A small acyl carrier protein poses a problem in mixed chemistry. The site considered here is a patch of valine, isoleucine, leucine and methionine side chains, mostly on helices, bordered by aspartate and glutamate. A binder has to cover the greasy middle while finding acceptable neighbors for the negative charges around it.

The target is the acyl carrier protein from Eubacteriales: MKEKILRLIEEILQVPEGRVTENTLMEELEEWDSVAQVMIIGELESRLGVRVDLEAAMEMRGAGDVLAAAGVSL

The starting design is a helical minibinder of 87 residues: SGREEFRGMVRRLAVAARQNPAIVRLIEQLAERAGDPEATRAVRALRARIEGGIPPDEEFDRLLKILVRFLNRRDASPERQARLAAN

In silico complex, binder last:
Amino acid sequence: MKEKILRLIEEILQVPEGRVTENTLMEELEEWDSVAQVMIIGELESRLGVRVDLEAAMEMRGAGDVLAAAGVSL
Amino acid sequence: SGREEFRGMVRRLAVAARQNPAIVRLIEQLAERAGDPEATRAVRALRARIEGGIPPDEEFDRLLKILVRFLNRRDASPERQARLAAN
């Protein structure tokens, strides 16, 4: 699950495999903009059935928060 | 180039929005929260066209461009730019 989600983020950001880890922050990647973020959340909902409300989406700081929203710990 | 990057964003969002109601719903919530009437009207019109089964056309593209510009304005904040520069 963790690896699947990290690879999903990389696909949407169009960055090389391995670039995104659970510790990667949105502020570290210019590619991780608002368009990318809404797309990532959309894919979480469509592929994994994960529901992310607006407040959670606005508070996300990076991959760790995406994983937490999907129910993945550490 | 910035123009090519913008067009790429529009194309990607166009595909995603048609397939993913959550994307349209989130953008609407963001536009309403921001108090941006142009973006709010644009995303509501986009949803209506998708739900009405209207195929992608020039109006669909125009609405998406408004929404990409709205999202890009969020990204241009001095706070975000400072964080990117620090990393």

Every structure and binding outcome here is a prediction from a modeled interface, and none is measured.

At the start, the binder's second helix lays I23, L26, I27 and L30 across the target's V38, M39, I41 and L54, while its R25 and R33 form salt bridges with the target's E45 and E55. Its first helix touches the target's M39, and its fourth and fifth meet the region around the target's D33 and S34. Each variant is built on and compared with the reference, the best design so far. Replacements always refer to the binder.

Computed against the starting design, R33I comes out negative for binding. The arginine, on the second helix, lies against the target's L54 and pairs with its E55. Isoleucine keeps the nonpolar contact but has no charge to offer, so the lost salt bridge is the likely cost.

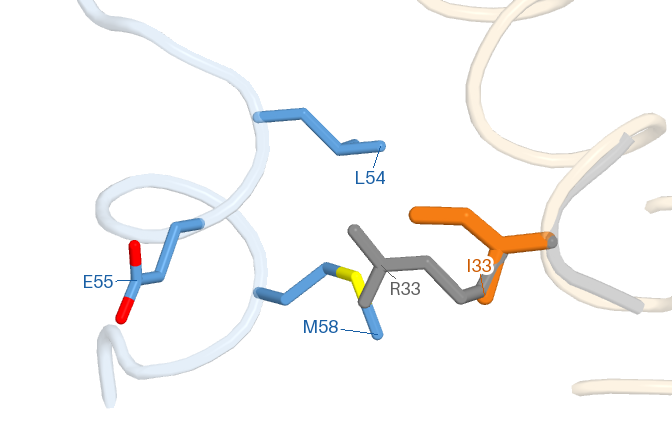
R33I near the target's L54, E55 and M58, with the old side chain in gray, the new one in orange and target residues in blue. Each close-up shows one of several predicted models, with close polar atoms joined by dashes; the description keeps to bonds found in a majority of the models.

The predicted effect of N20Q on binding is neutral. This loop asparagine touches the target's G42 and hydrogen bonds to its E43. The longer glutamine does both and also reaches the target's S46, but an extra hydrogen bond may be worth little where water can compete for it. The reference is unchanged.

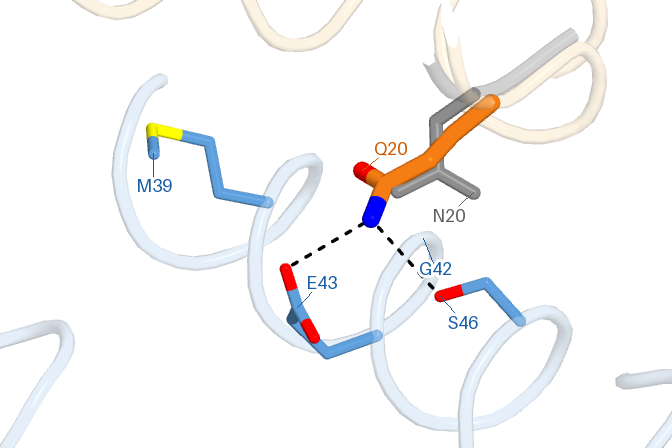
N20Q beside the target's M39, G42, E43 and S46.

If the binder takes on V68Y+D75K+R80K, its modeled engagement with the target is badly impaired. On the fourth helix, the tyrosine makes a new contact with the target's V35, and K75 removes a negative charge from beside the target's D33 but gives up the aspartate's hydrogen bonding to S34. On the fifth helix, K80 loses the bond to the target's W32 backbone, and the binder's R83 parts from the target's E27. These polar losses may outweigh the gains, though no single replacement can be blamed.

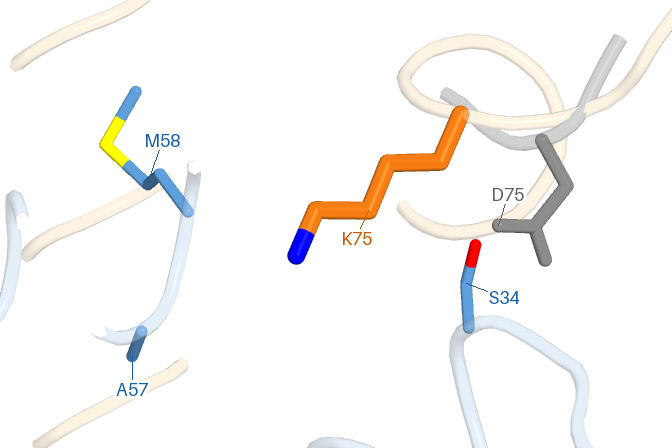
D75K near the target's S34, A57 and M58, with the old binder laid onto the new pose.

R12I+L71S+N87L is computed to be strongly negative for binding. In the reference, R12 on the first helix bonds to the backbone of the target's I12 and touches its M39, L71 covers the target's S34 and V35, and the terminal N87 rests on the target's E28. The variant cannot be placed reliably, so its contacts are unknown. Losing both a hydrogen bond donor and leucine's nonpolar cover is one possible cause.

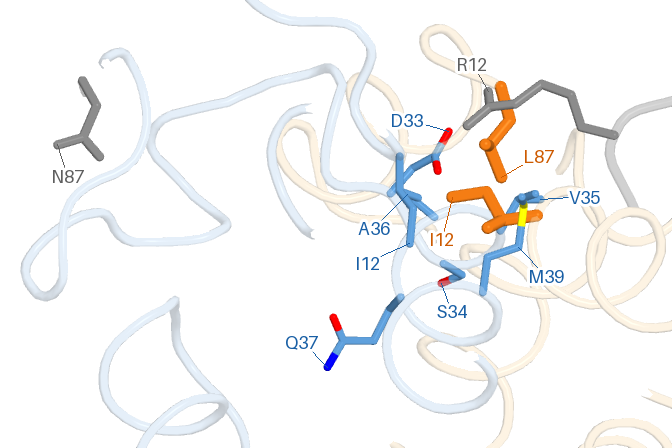
N87L and R12I, with the variant laid onto the earlier pose and the target's I12, D33, S34, V35 and M39 among the residues drawn.

The effect of R25Q+L26P+R80W is predicted to be very detrimental. Again no dependable complex emerges. The old side chains supply the salt bridge to the target's E45, packing against its I41 and a bond to its W32 backbone. Proline is a natural suspect, since it lacks the backbone NH needed within the second helix, but it is not tested alone.

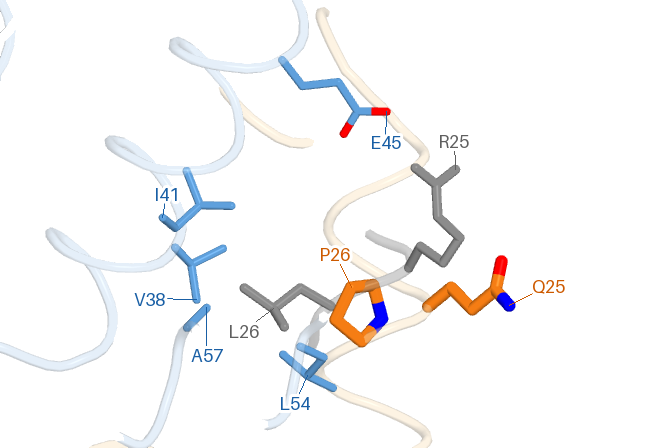
L26P and R25Q near the target's V38, I41, E45 and L54.

With R33Y, engagement is expected to be impaired. The ring touches the target's L54 and M58, yet the salt bridge to its E55 disappears and packing shifts elsewhere. Two uncharged side chains have now fallen short here, suggesting that nonpolar contact does not make up for the charge pair.

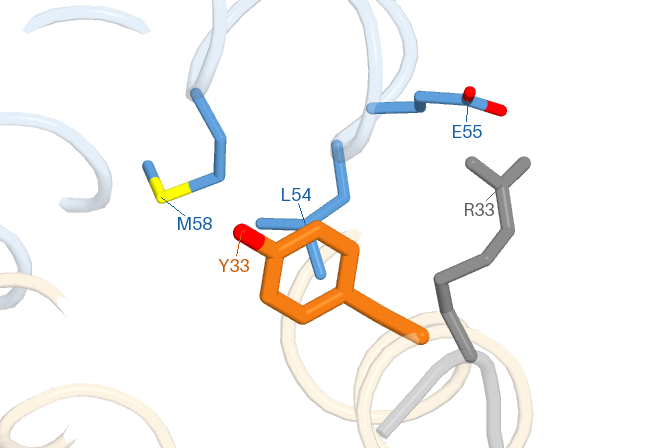
R33Y beside the target's L54, E55 and M58.

Set against the reference, L26I+D75W+S77P is computed to be strongly positive for binding. The aspartate at 75 hydrogen bonds to the target's S34 but sits close to the like charge of its D33. Tryptophan removes that repulsion, spreads across the target's S34, Q37, V38, I41 and A57, and hydrogen bonds to the A57 backbone. A broad ring with its own NH suits such a mixed surface. I26 keeps the target's I41 and adds V38, while P77, in a loop, makes no lasting contact. Tryptophan looks like the main contributor, although the replacements are not separated.

All three carry forward as the new reference. In this model, the binder's M9 meets the target's D33 and V35, its R12 pairs with D33, and its R80 pairs with the target's E30.

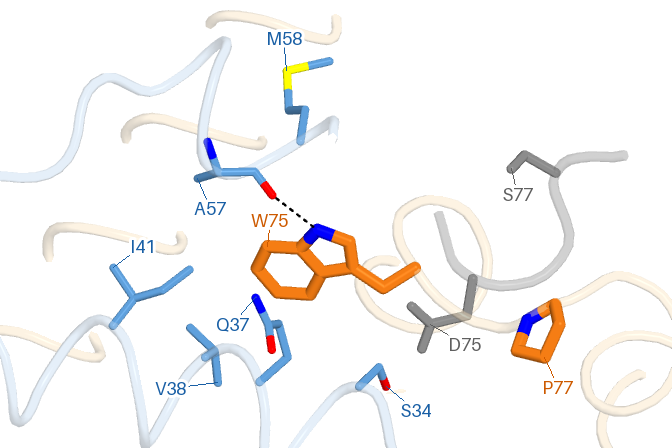
D75W and S77P with the target's S34, Q37, V38, I41, A57 and M58, the old binder laid onto the new pose.

The modeled effect of R12Q+Q29I+L30F is detrimental. Glutamine at 12 still touches the target's V35 but cannot form the salt bridge with its D33. On the second helix, I29 meets the target's L54 just as glutamine does, and F30 keeps L54 while losing M58. Either loss could account for the decline.

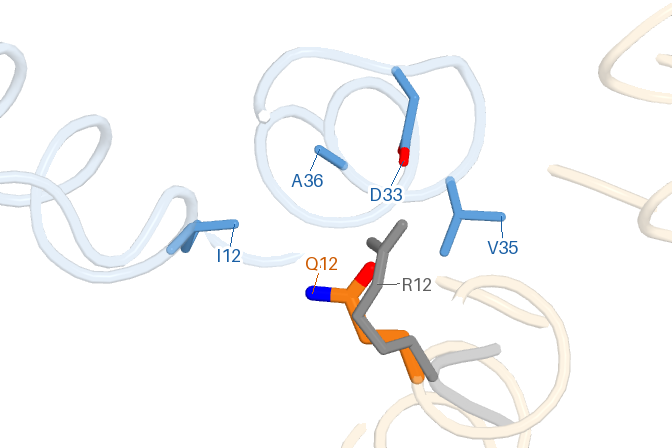
R12Q near the target's I12, D33, V35 and A36.

Should the binder adopt R12D+I23F+W75V, its predicted engagement is severely impaired. Aspartate at 12 turns attraction to the target's D33 into repulsion. F23 leaves the target's V38 for G42 and E43, and the nearby binder residue N20 loses its hydrogen bonds. Valine at 75 retains only the target's S34 and Q37, being too short to span the surface that tryptophan covers. Each is a plausible part of the drop.

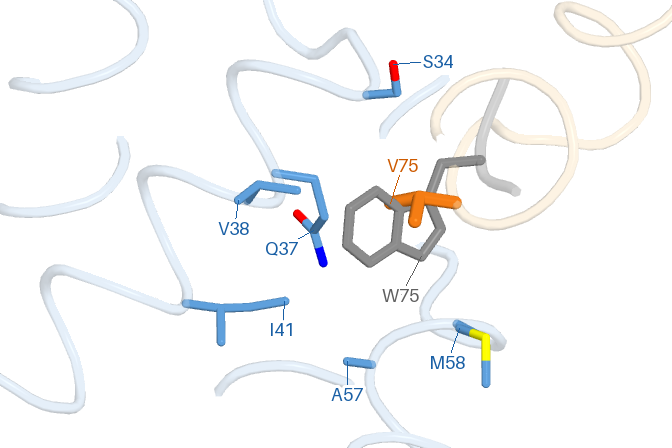
W75V facing the target's S34, Q37, V38, I41, A57 and M58.

A22T+R33K+L71E computes as strongly negative for binding. There is no trustworthy pose to explain why. In the reference, A22 on the second helix sits against the target's G42 and E45, R33 pairs with its E55, and L71 grazes its S34 and V38. Lysine preserves the charge at 33, whereas glutamate at 71 would bring an acid toward a nonpolar patch on an acidic protein, which seems the more disruptive change.

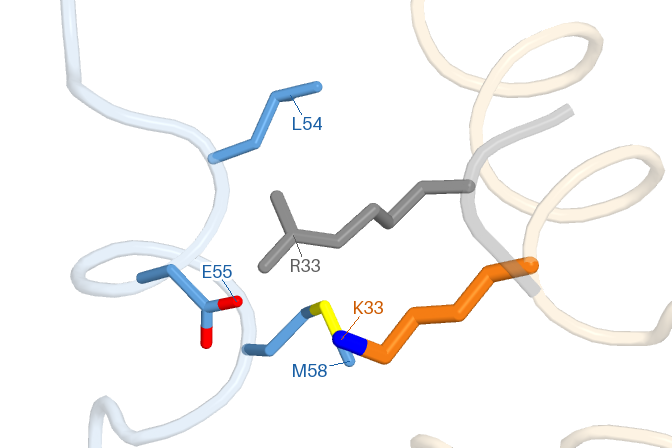
R33K near the target's L54, E55 and M58, with the variant laid onto the earlier pose.

R25D has a neutral predicted effect on binding. The arginine pairs with the target's E45 but also lies near its positively charged R51, while aspartate holds no stable contact. Attraction and repulsion may roughly cancel here, leaving the salt bridge dispensable. The reference keeps arginine.

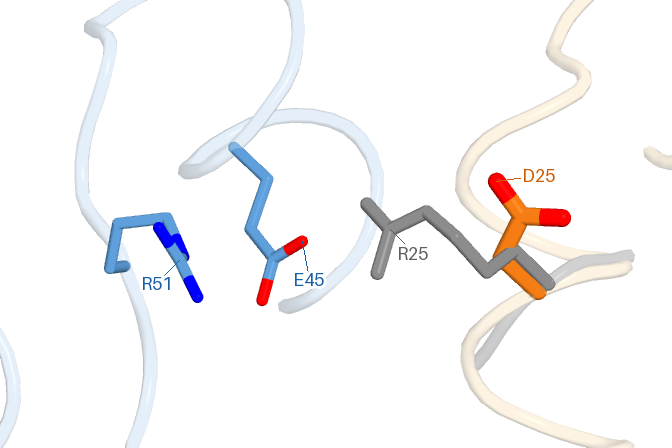
R25D near the target's E45 and R51.

If the binder takes on A22V, its modeled engagement is preserved. Valine meets the same target residues as alanine, G42 and E45. Its extra carbons apparently find nothing more to bury, and alanine stays.

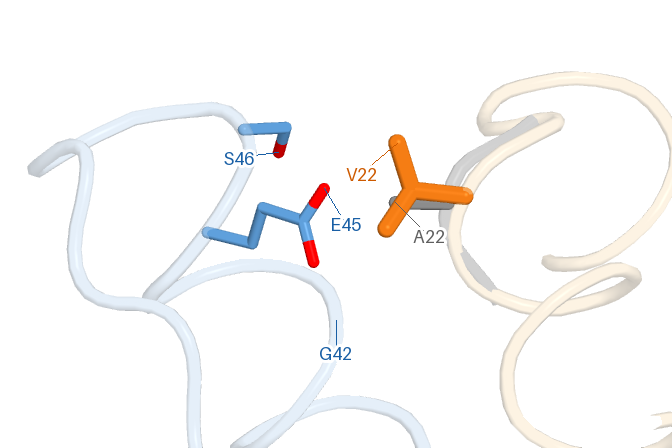
A22V beside the target's G42, E45 and S46.

Computed against the reference, N20E is flat for binding. Asparagine hydrogen bonds to the target's G42 backbone, E43 and S46. Glutamate gives up all of these and puts a like charge near E43, so the contacts alone would suggest a penalty. Together with N20Q, this implies that the loop position contributes little, and it is left as it is.

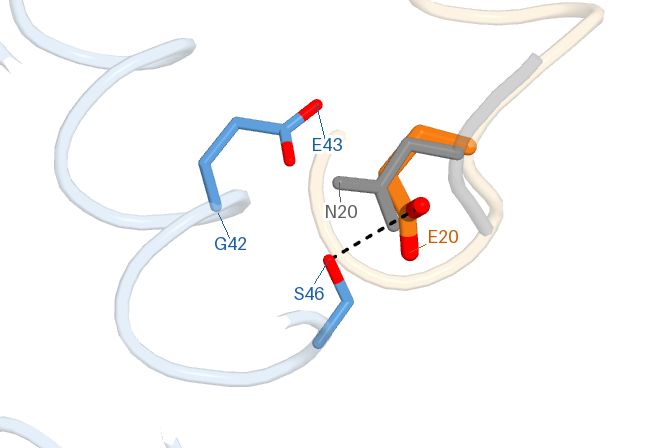
N20E near the target's G42, E43 and S46.

The predicted effect of M9L+R12L+R80K is sharply detrimental. L9, on the first helix, keeps methionine's contacts with the target's D33 and V35. K80 keeps the salt bridge and backbone bond to the target's E30, though it packs less. L12 gains the target's M39 but forfeits the salt bridge to D33. That is the most conspicuous loss, but R80K also appears in an earlier poor variant and may share the blame.

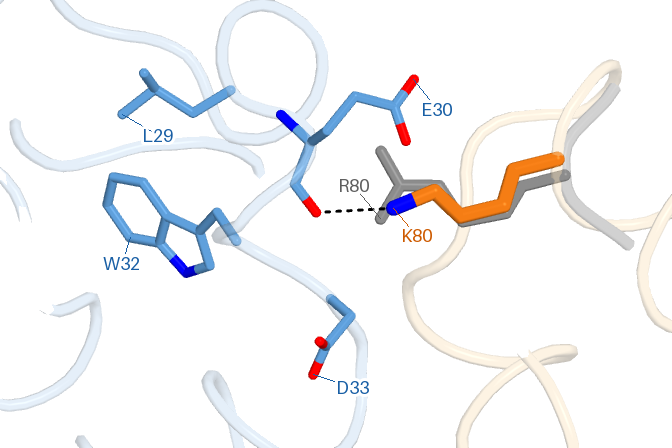
R80K beside the target's L29, E30, W32 and D33.

With K65A, engagement is expected to be preserved. Neither lysine nor alanine at this fourth-helix position stays in contact with the target, so there is probably little to gain or lose. The replacement is not kept.

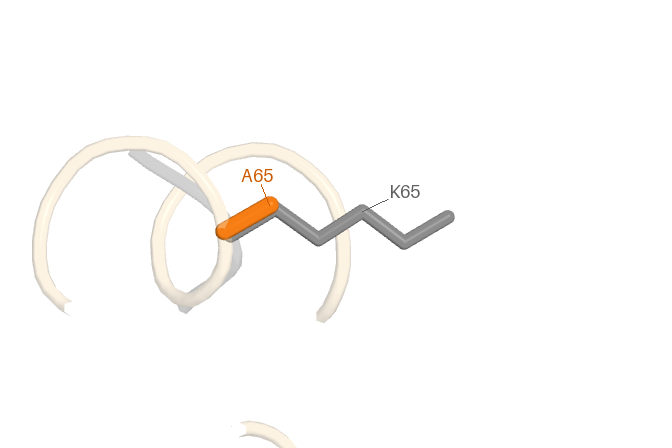
K65A, with no target residue close enough to be drawn.

Q29N comes out flat in computed binding. The shorter amide still rests on the target's L54, suggesting that this contact does not depend on the exact length of the side chain. Glutamine remains in the reference.

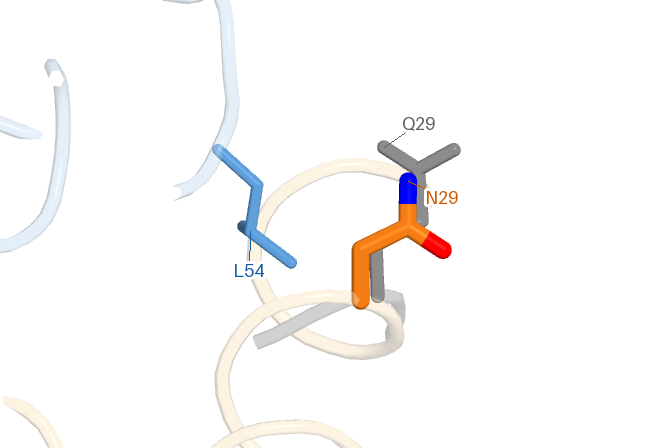
Q29N next to the target's L54.

The modeled effect of R74I on binding is favorable. Arginine here, on the fourth helix beside W75, has no persistent partner on the target. Isoleucine settles against the target's M58, and a backbone hydrogen bond forms with its R61. The binder's L71 also gains a backbone bond to the target's S34. A compact nonpolar side chain plausibly suits methionine better, and it removes a positive charge from the vicinity of R61. Since it is the only replacement, R74I earns the credit and joins the reference.

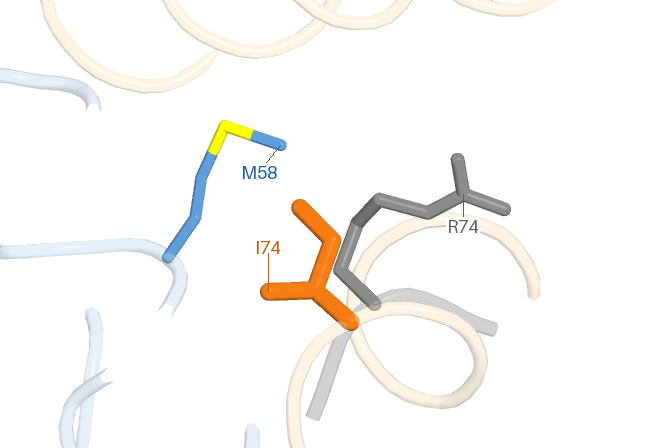
R74I beside the target's M58.

If this new reference takes on A22V, predicted engagement is again preserved. Valine firms up alanine's now glancing contact with the target's G42 and E45, but these offer little greasy surface, which may be why it brings no benefit. Alanine is retained.

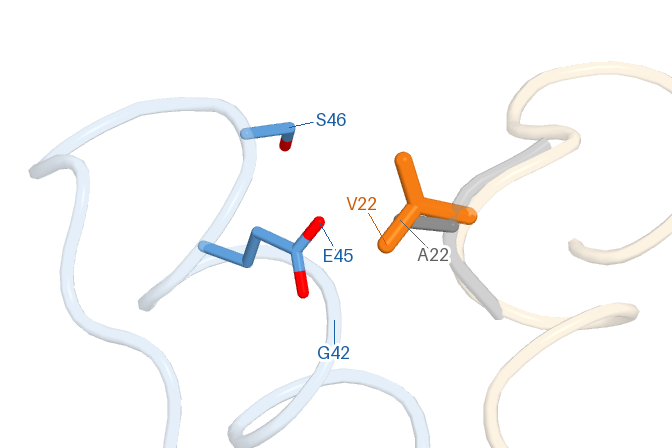
A22V in the updated reference, near the target's G42, E45 and S46.

L13V, computed against the same reference, is flat for binding. Both side chains reach from the first helix to the target's V35, so the smaller one appears sufficient. Leucine stays.

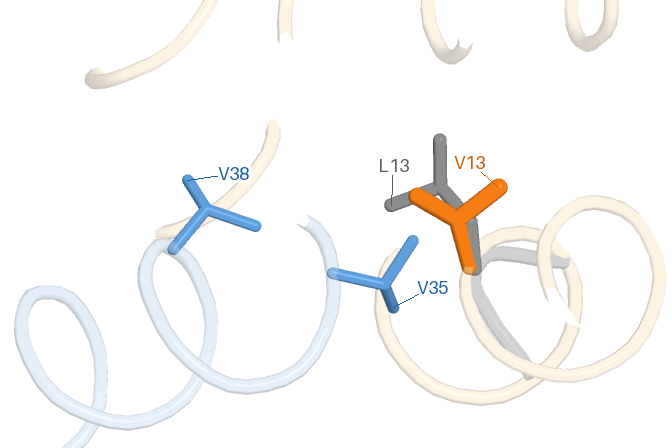
L13V near the target's V35 and V38.

The best design overall carries L26I+R74I+D75W+S77P. It has a confidently modeled interface and is predicted to bind far better than the start.

Its sequence is: SGREEFRGMVRRLAVAARQNPAIVRIIEQLAERAGDPEATRAVRALRARIEGGIPPDEEFDRLLKILVRFLNRIWAPPERQARLAAN

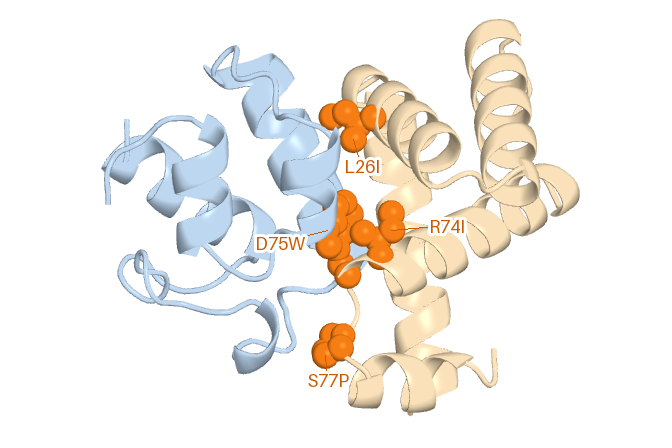
The final complex, with the target in pale blue, the binder in pale orange and the side chains that differ from the start as orange spheres.

For this target, the predictions favor broad nonpolar cover with a few well-placed positive charges. They favor tryptophan at binder position 75, spanning the target's Q37, V38, I41 and A57, and isoleucine at 74 against its M58. Aliphatic side chains at binder positions 23, 26, 27, 30 and 71 complete the cover over the target's V38, M39, I41 and M58.

At the rim, the models prefer arginine at binder position 33, facing the target's E55. Arginines at 12 and 80, facing the target's D33 and E30, also look worth keeping, though they are only ever changed alongside other residues. Binder positions 13, 20, 22, 25, 29 and 65 tolerate the single replacements tried.

The predictions argue against trading the binder's R33 for a hydrophobic side chain. Less directly, they warn against acids near the target's D33, a small residue at binder position 75, a polar or charged one at 71, and proline within the binder's second helix.